A binder for this site on 3-deoxy-manno-octulosonate cytidylyltransferase, an enzyme from Pseudomonadota, faces a chemically mixed surface. Proline-rich loops lie beside helices bearing aromatic and charged side chains, so the binder must cover nonpolar patches while replacing the water it displaces from polar groups. Here a nanobody was mutated stepwise, and each variant was compared with the best design so far, the current lead. All structures and binding effects were computed rather than measured, and may be mistaken.

Target sequence: MSFSYHIVIPARFDSQRLPGKPLLDIAGKPLIQRVYECAQQSDADSITVATDNQEIFDRVEAFRGVVYMTRKDHLSGTDRVAEATQLLGLAEDALVLNLQGDEPLISPVLINQVAQALVNAPDVMISSACCPIESLAEYQDPNVVKVVRNQRRLAAYFSRAPIPWIRDEGSSDRSGMRWSDAYRHLGIYAYRVGYLTRFCELPPAPTELTEKLEQLRALWYGDAIMVCDAKEIPGPGVDTAQDLRRVVEYFESLPAQIDKND

Starting nanobody: EVQLQESGGGLVQAGGSLRLSCAASGRTSSIFLMGWFRQAPGKEREFVAEILVRLGGTYYADSVKGRFTISRDNAKNTVYLQMNSLKPEDTAVYYCAAPRASSWEYAYWGQGTQVTVSS

Structure prediction before any mutation:
């Protein structure tokens, strides 16, 4: 028996490193369209862009995507996704996946996997994914989020610090680590819609503010997060001008596509 | 965790062709990009070609554009480098490589396969 889920792609115009990032051209299509088309390869029942910007709205309509205007004053993409679920009239028990608008290399397999992780677990409110840490430098990097999980793969904690602490002084790097060692969190999330609404109304947690990790709000209030082992680990997102140039070159190398059912 | 094994090297006359293969094993779920590099004796390793293994997008060094083609067979976790119109300056050890998960930095390397182009 299959289950249904919905993808929401939050997109706003301003970006610290790449102004107008969702509209940047990638071989004849804007970045937001590349992400949208990748999401179309998933099993999602619907795909919606949620934006506060008229140019993004018009561009999504121009490529025949589904788009809703959302409030400009949202403090996070997660708040924007929560508004979109209400505009779409999604039931409280529906599943929504927050897909970042800057990941044109995201895996449809991973999208389906994260959405499926909530099935048959009524005590789980959020799902996400992780993969093994591959080097000492990665383990120590505060821009890499580490996750520790219990036996059910529920998150015990997320941190920019190197967790779990590896006590064995004889280990040098990853080649000496035990299987209970560090995992890298992948920033893709699915929610139960009713929970997402409540999550966005909760005050930010002290650990969330300290770490600058929004998912820690859920743990602070005692809510469970399932973190699955990613079946396919995506390529990097587009964050810098160099990232953009690499991605453009790859898409330019692909043959022009004509809709098979035109 | 990711292991890469090259094959297909050998001796060929200038103007000839070779096809290199690189089979990936281990944690292949982490592989989004695979590339080919080469190193001639006494020279620095240089980039040759790379492919986004899931999407198929490619990028080539200027020195090989139009002569070399990178491709993949995802069912076999294998990438290929078809090398045509070979020149003596293409003589090198060719290495297959892949980055760590979610990184553009190549970190996993094969043992290399020798390609020798005689004049």
């Amino acid at each position: 028996m299959s289950f249904s889920y919905h993808i929401v792609i939050p997109a706003r115009f301003d970006s610290q490193r790449l102004p107008g990032k969702p509209l940047l051209d990638i071989a004849g299509k804007p970045l937001i369209q590349r992400v949208y088309e990748c999401a179309q390869q998933s099993d999602a029942d619907s795909i919606t862009v949620a934006t506060d910007n008229q140019e993004i709205f018009d561009r999504v309509e121009a490529f025949r995507g589904v788009v809703y205007m959302t409030r400009k004053d949202h403090l996070s993409g997660t708040d924007r996704v929560a508004e979109a679920t209400q505009l779409l009239g999604l039931a409280e028990d529906a599943l929504v996946l927050n897909l970042q608008g800057d990941e044109p290399l995201i895996s449809p397999v991973l999208i389906n996997q994260v959405a499926q992780a909530l099935v048959n677990a009524p005590d789980v409110m959020i799902s996400s994914a992780c993969c093994p840490i591959e080097s000492l430098a990665e383990y120590q990097d505060p821009n890499v989020v580490k996750v520790v999980r219990n036996q059910r793969r529920l998150a015990a904690y997320f941190s920019r610090a190197p967790i779990p602490w590896i006590r064995d002084e004889g280990s040098s790097d990853r080649s000496g680590m035990r299987w209970s060692d560090a995992y890298r969190h992948l920033g893709i999330y699915a929610y139960r819609v009713g929970y997402l609404t409540r999550f966005c109304e909760l005050p930010p947690a002290p650990t969330e503010l300290t770490e600058k990790l929004e998912q820690l709000r859920a743990l602070w209030y005692g809510d469970a997060i399932m973190v699955c082992d990613a079946k396919e680990i995506p390529g990097p997102g587009v964050d810098t001008a160099q990232d953009l140039r690499r991605v453009v070159e790859y898409f330019e190398s692909l043959p022009a596509q004509i809709d098979k059912n035109d | 965790e990711v292991q890469l094994q090259e094959s297909g090297g050998g001796l060929v006359q200038a103007g000839g062709s070779l096809r290199l293969s690189c089979a990936a094993s281990g944690r292949t779920s982490s592989i989004f990009l695979m590339g080919w590099f080469r190193q001639a004796p006494g020279k620095e390793r240089e980039f040759v070609a790379e492919i986004l293994v899931r999407l198929g997008g490619t990028y080539y060094a200027d020195s090989v554009k139009g002569r070399f083609t990178i491709s993949r067979d995802n069912a076999k976790n294998t990438v290929y480098l078809q090398m045509n119109s070979l020149k003596p300056e293409d003589t090198a050890v060719y290495y297959c490589a892949a980055p760590r998960a979610s990184s553009w930095e190549y970190a996993y390397w094969g043992q290399g396969t020798q390609v020798t182009v005689s004049s």

Residues are numbered sequentially along each chain, not by an antibody scheme.

## Variant 1: L52P/A101L

L52P/A101L was strongly disfavored by the calculation. In CDR2, Leu52 had packed on the target's Leu105 and Tyr250, whereas proline reached only Tyr250, which also lost contact with the binder's Glu50. In CDR3, Leu101 packed on target Arg184 and Ile233 but lacked alanine's backbone hydrogen bond to Glu134. Either mutation could have been responsible.

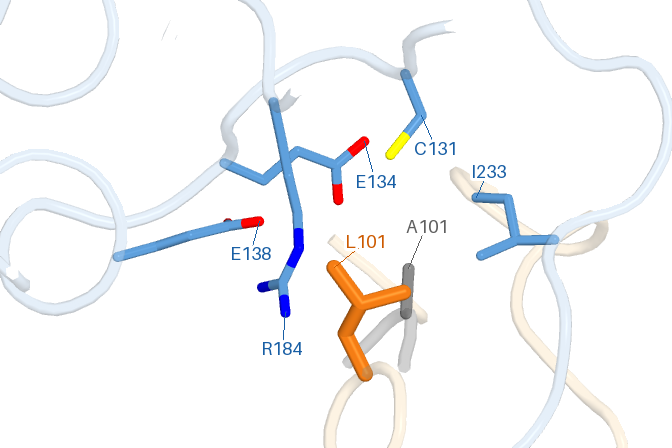
A101L beside target Glu134, Arg184 and Ile233, with the old side chain gray, the new one orange and target residues blue. Each close-up shows one of several predicted models, with close polar atoms joined by dashes; the text follows the consensus of the predictions, so the two can differ.

## Variant 2: S29F

S29F, in CDR1, was predicted to diminish binding sharply. Phenylalanine kept serine's main-chain hydrogen bond with the target's Ile233 and added packing on Lys231 and Ile233. No contact was lost, so the contacts did not explain the result.

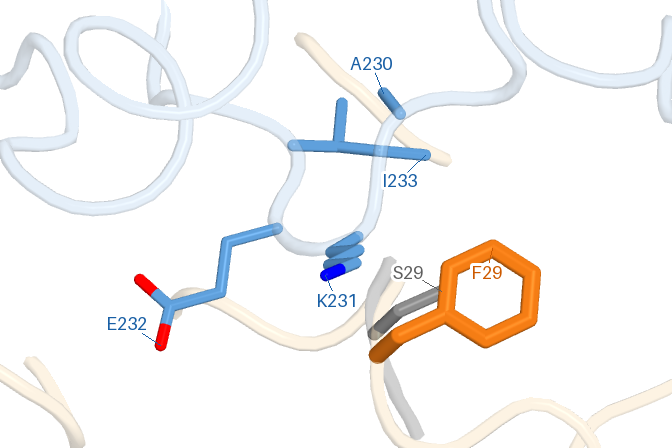
S29F beside target Lys231, Glu232 and Ile233.

## Variant 3: R27Y/F32L/Y108W

R27Y/F32L/Y108W was inferior by the score. Tyrosine at CDR1 position 27 packed on the target's Glu134 but could not replace arginine's salt bridge, and Trp108 in CDR3 lost tyrosine's hydrogen bond to the same glutamate. Leu32 touched only Pro236 of the target's Gly235–Pro236 segment, which phenylalanine had covered. The pose also shifted, further obscuring each mutation's share.

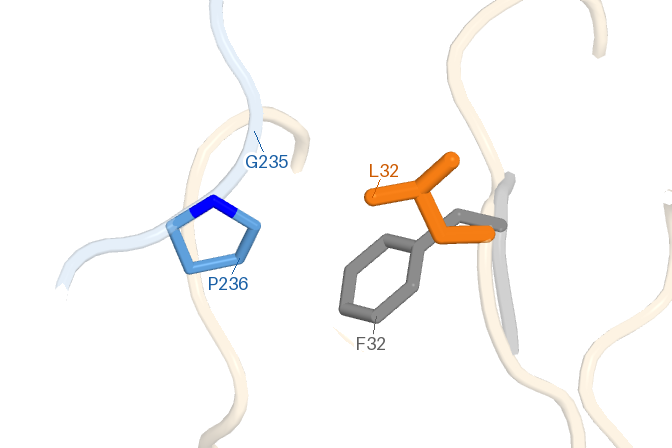
F32L near target Gly235 and Pro236, with the old binder laid onto the new pose.

## Variant 4: F32K/L52I/S103F

The calculation heavily disfavored F32K/L52I/S103F. No reliable pose emerged, so new contacts could not be assigned. Phe32 had rested on the target's Gly235 and Pro236, Leu52 on Leu105 and Tyr250, and CDR3 Ser103 had only grazed Pro236. Placing a charge against a nonpolar patch was one plausible cost.

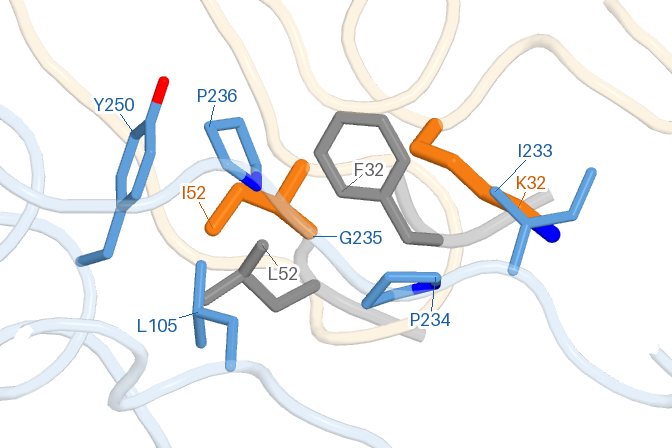
F32K and L52I near target Leu105, Gly235, Pro236 and Tyr250.

## Variant 5: L52V/G57S

L52V/G57S was far inferior by the score, and its placement on the target was likewise uncertain. Valine may have been too short to span the target's Leu105 and Tyr250 as leucine had. Alternatively, serine may have strained CDR2 where Gly57 had skimmed target Tyr250, Ser253 and Leu254.

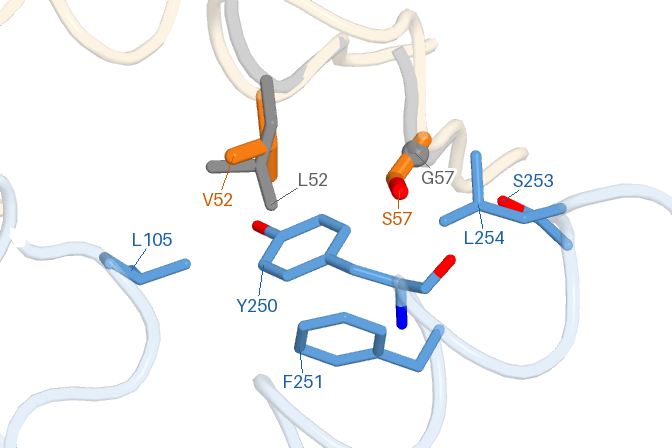
L52V and G57S near target Leu105, Tyr250 and Ser253, with the variant laid onto the earlier design's pose.

## Variant 6: F32Y/T58L/A101K

F32Y/T58L/A101K was predicted to diminish binding. Lys101 formed salt bridges with the target's Glu134 and Glu138, and Tyr32 extended its packing to Leu105. However, position 101 lost its backbone hydrogen bond to Glu134, and Leu58 in CDR2 lacked threonine's hydroxyl bond to target Ser253. The binder's Glu50 also lost its salt bridge with Arg246. Exposed ion pairs often yield little after desolvation, so the gains may not have covered these losses.

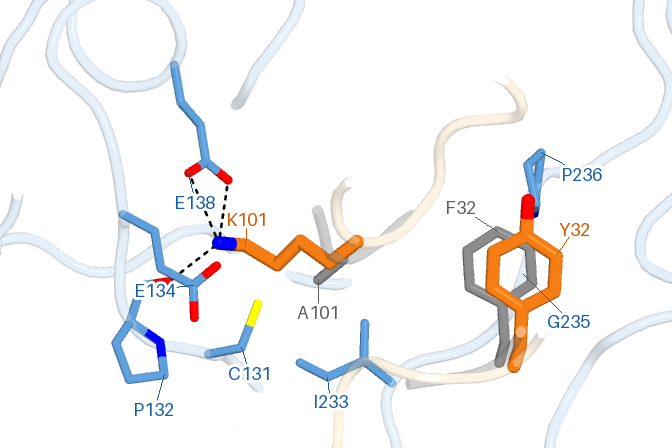
A101K and F32Y near target Glu134, Glu138, Gly235 and Pro236.

## Variant 7: A101S/W104Y

A101S/W104Y was favored by the calculation and became the current lead. Ser101 preserved alanine's contacts and added hydroxyl bonds to the target's Glu134 and Arg184, a plausible fit for a group that both donates and accepts. Also in CDR3, Tyr104 retained packing on target Pro236 and Arg246 but gave up tryptophan's contacts with Leu105, Asp243, Val247 and Tyr250. Better polar pairing may have outweighed the smaller footprint, although neither mutation was tested alone.

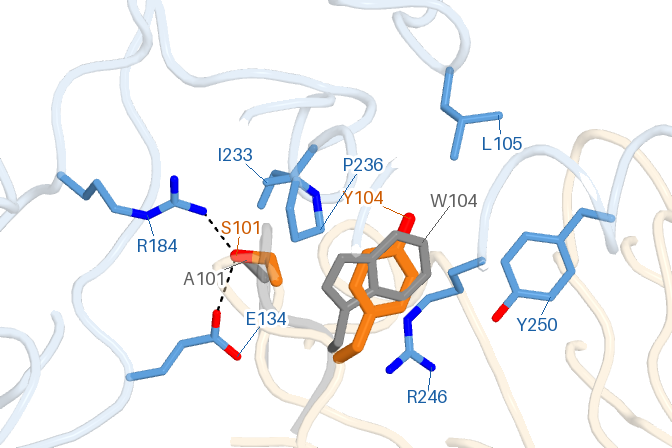
W104Y and A101S near target Glu134, Arg184, Pro236 and Arg246.

## Variant 8: Y59R

Y59R, in CDR2, was predicted to boost binding and was carried forward. Tyrosine had merely packed on the target's Glu249, whereas arginine formed a salt bridge with it and also lay against Tyr250. The binder's Glu50 regained its salt bridge to Arg246, absent in the preceding lead. These complementary pairs apparently outweighed the nearness of Arg59 to the like-charged target Arg246.

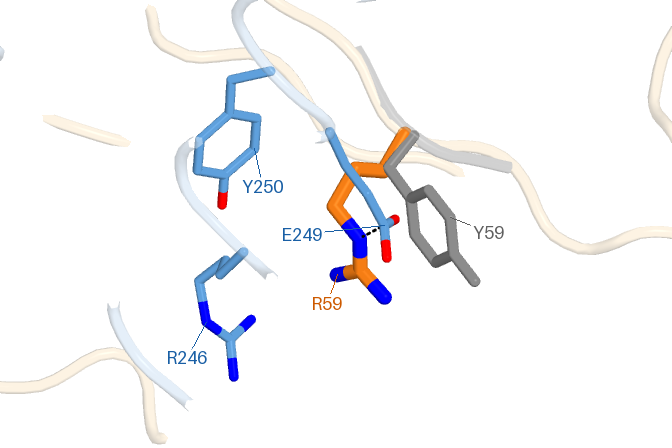
Y59R beside target Arg246, Glu249 and Tyr250.

## Variant 9: S29F/R100G/A107V

S29F/R100G/A107V proved superior by the score and became the current lead. Phe29 made no persistent target contact, and the main-chain bond with the target's Ile233 passed to the binder's Ser30. In CDR3, Gly100 gave up arginine's hydrogen bond and packing at target Glu134–Ser135, which Val107 brushed where alanine had not. The binder's Phe32 gained packing on Pro234, and Arg54 turned from target Glu232 and Ile233 toward the Ile106 backbone.

Glycine may have let the loops settle differently, but no single mutation could be credited. Since S29F alone had fared poorly, its effect probably depended on context.

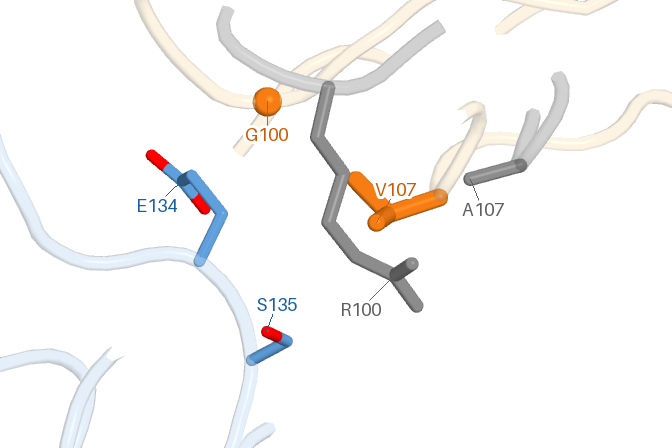
R100G and A107V near target Glu134 and Ser135.

## Variant 10: S102V

With S102V, predicted binding diminished greatly. Ser102, in CDR3, had hydrogen-bonded to the backbone of the target's Pro234 and Gly235, and through its own backbone to Arg184. Valine, having no hydroxyl, packed instead on target Glu138, Val144 and Arg184, and the pose shifted. Nonpolar contact appeared a poor substitute for those bonds.

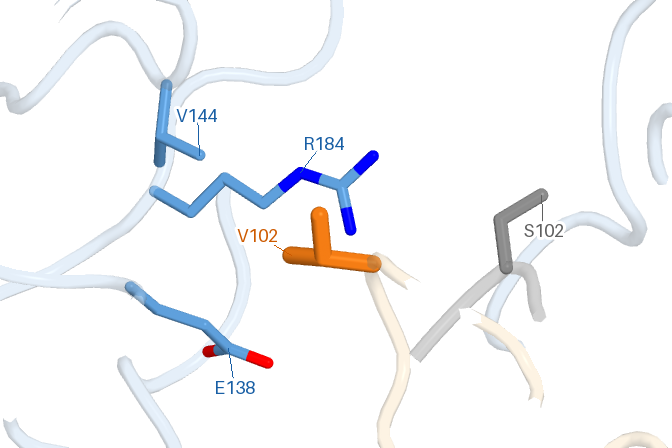
S102V near target Glu138, Val144 and Arg184, with the old binder laid onto the new pose.

## Variant 11: S102Y

S102Y was also strongly disfavored by the calculation. Tyrosine packed on the target's Ala137, Glu138, Asp141 and Val144 and hydrogen-bonded to Asp141, but kept none of serine's bonds. Its hydroxyl probably sat too far from the main chain to serve the target's Pro234–Gly235 loop.

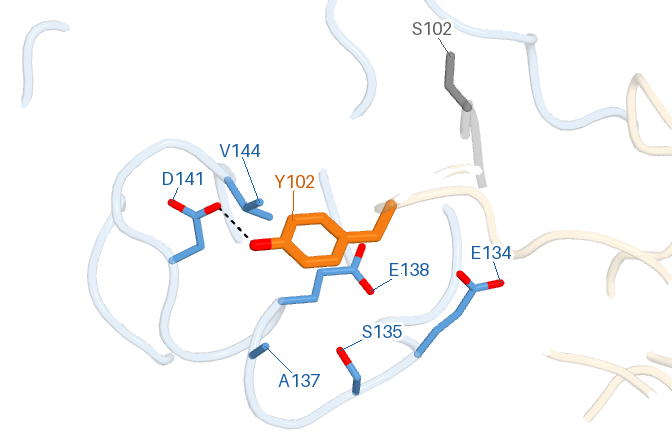
S102Y near target Ala137, Glu138, Asp141 and Val144, with the old binder laid onto the new pose.

## Variant 12: V107P

By the score, V107P was markedly inferior. Valine had only brushed the target's Glu134 and Ser135, and proline still brushed Glu134. The larger losses lay elsewhere: the binder's Ser102 lost bonds to Arg184 and Pro234, and Thr58 one to Ser253. Proline's restricted backbone may have reshaped CDR3.

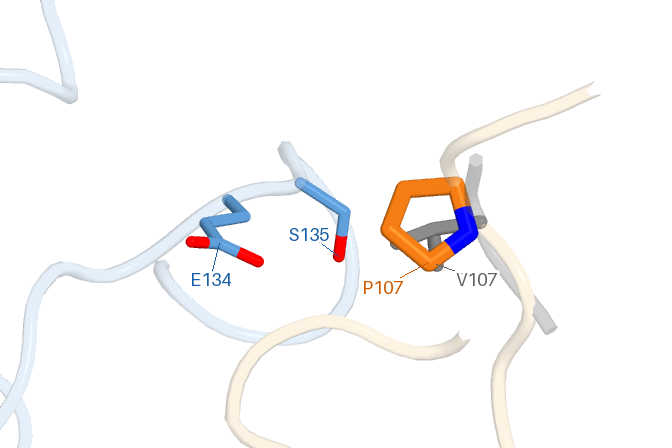
V107P near target Glu134 and Ser135.

## Variant 13: R54K

The calculation disfavored R54K, in CDR2. Arginine had hydrogen-bonded to the target's Gln41 and Ile106 backbone while packing on Pro108. Lysine left these for a salt bridge with target Glu232, and the binder's Ser30 lost its bond with Ile233. Since charge was conserved, the reach and multiple donors of the guanidinium group probably mattered.

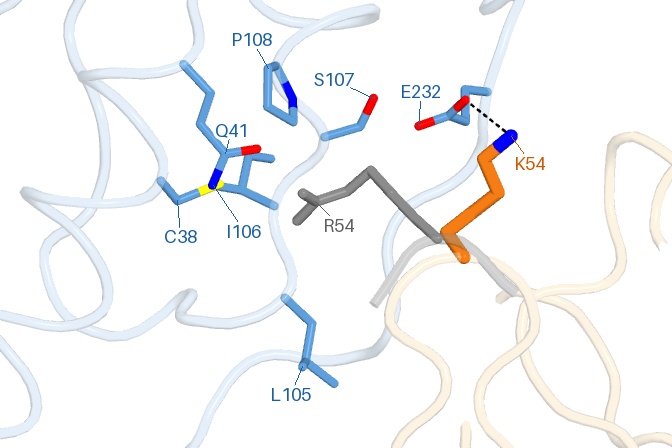
R54K near target Gln41, Ile106, Pro108 and Glu232.

## Variant 14: S102W

S102W was predicted to diminish binding, though less severely than valine or tyrosine there. Tryptophan packed on the target's Ala137, Glu138 and Arg184 but again lacked serine's hydrogen bonds. Their loss, common to all three replacements, seemed a better explanation than size alone.

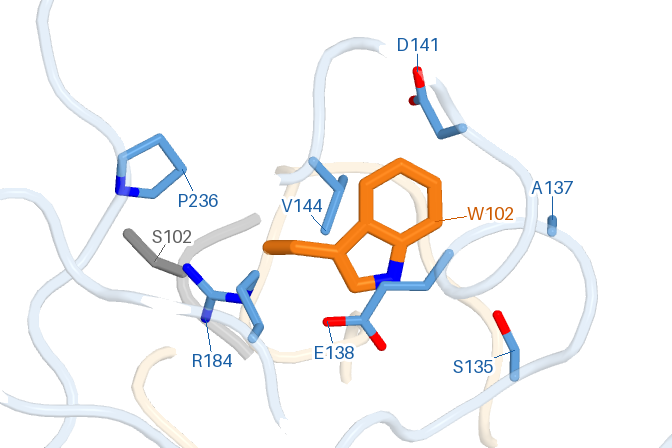
S102W near target Ala137, Glu138 and Arg184.

## The resulting design

The best design was variant 9, carrying S29F/Y59R/R100G/A101S/W104Y/A107V. It was far superior to the starting nanobody by the score, and its interface was modelled with confidence.

Final sequence: EVQLQESGGGLVQAGGSLRLSCAASGRTFSIFLMGWFRQAPGKEREFVAEILVRLGGTRYADSVKGRFTISRDNAKNTVYLQMNSLKPEDTAVYYCAAPGSSSYEYVYWGQGTQVTVSS

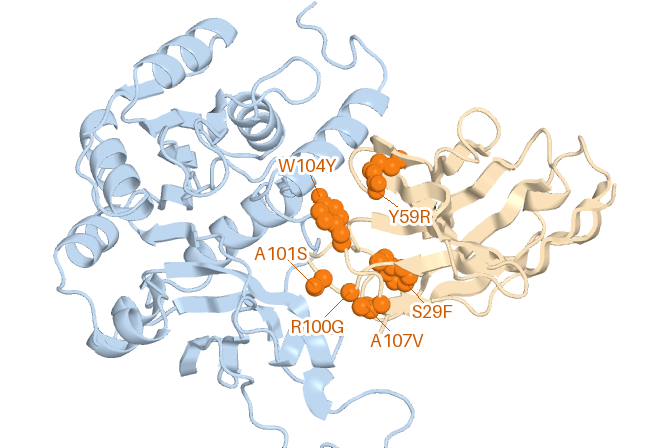
The final complex, with the target pale blue, the binder pale orange and side chains differing from the start as orange spheres.

## What the target asks of a binder

The predictions favored small hydroxyl residues in CDR3: Ser102 for the target's Pro234–Gly235 backbone and, less directly tested, Ser101 between Glu138 and Arg184. In CDR2 they favored Arg54 for target Gln41 and Ile106, and Arg59 for Glu249, alongside the binder's Glu50 paired with Arg246. Hydrogen bonds from binder Ser30 to Ile233, Thr58 to Ser253 and Tyr108 to Glu134 completed the main polar contacts.

Nonpolar contact came chiefly from the binder's Phe32 and Tyr104 around target Pro236, and Leu52 across Leu105 and Tyr250. Every variant replacing Phe32 or Leu52 was disfavored, though always alongside other mutations. The predictions argued against nonpolar or bulky residues at binder position 102, proline at 107 and lysine at 54, and more generally against trading well-placed hydrogen bonds for extra packing.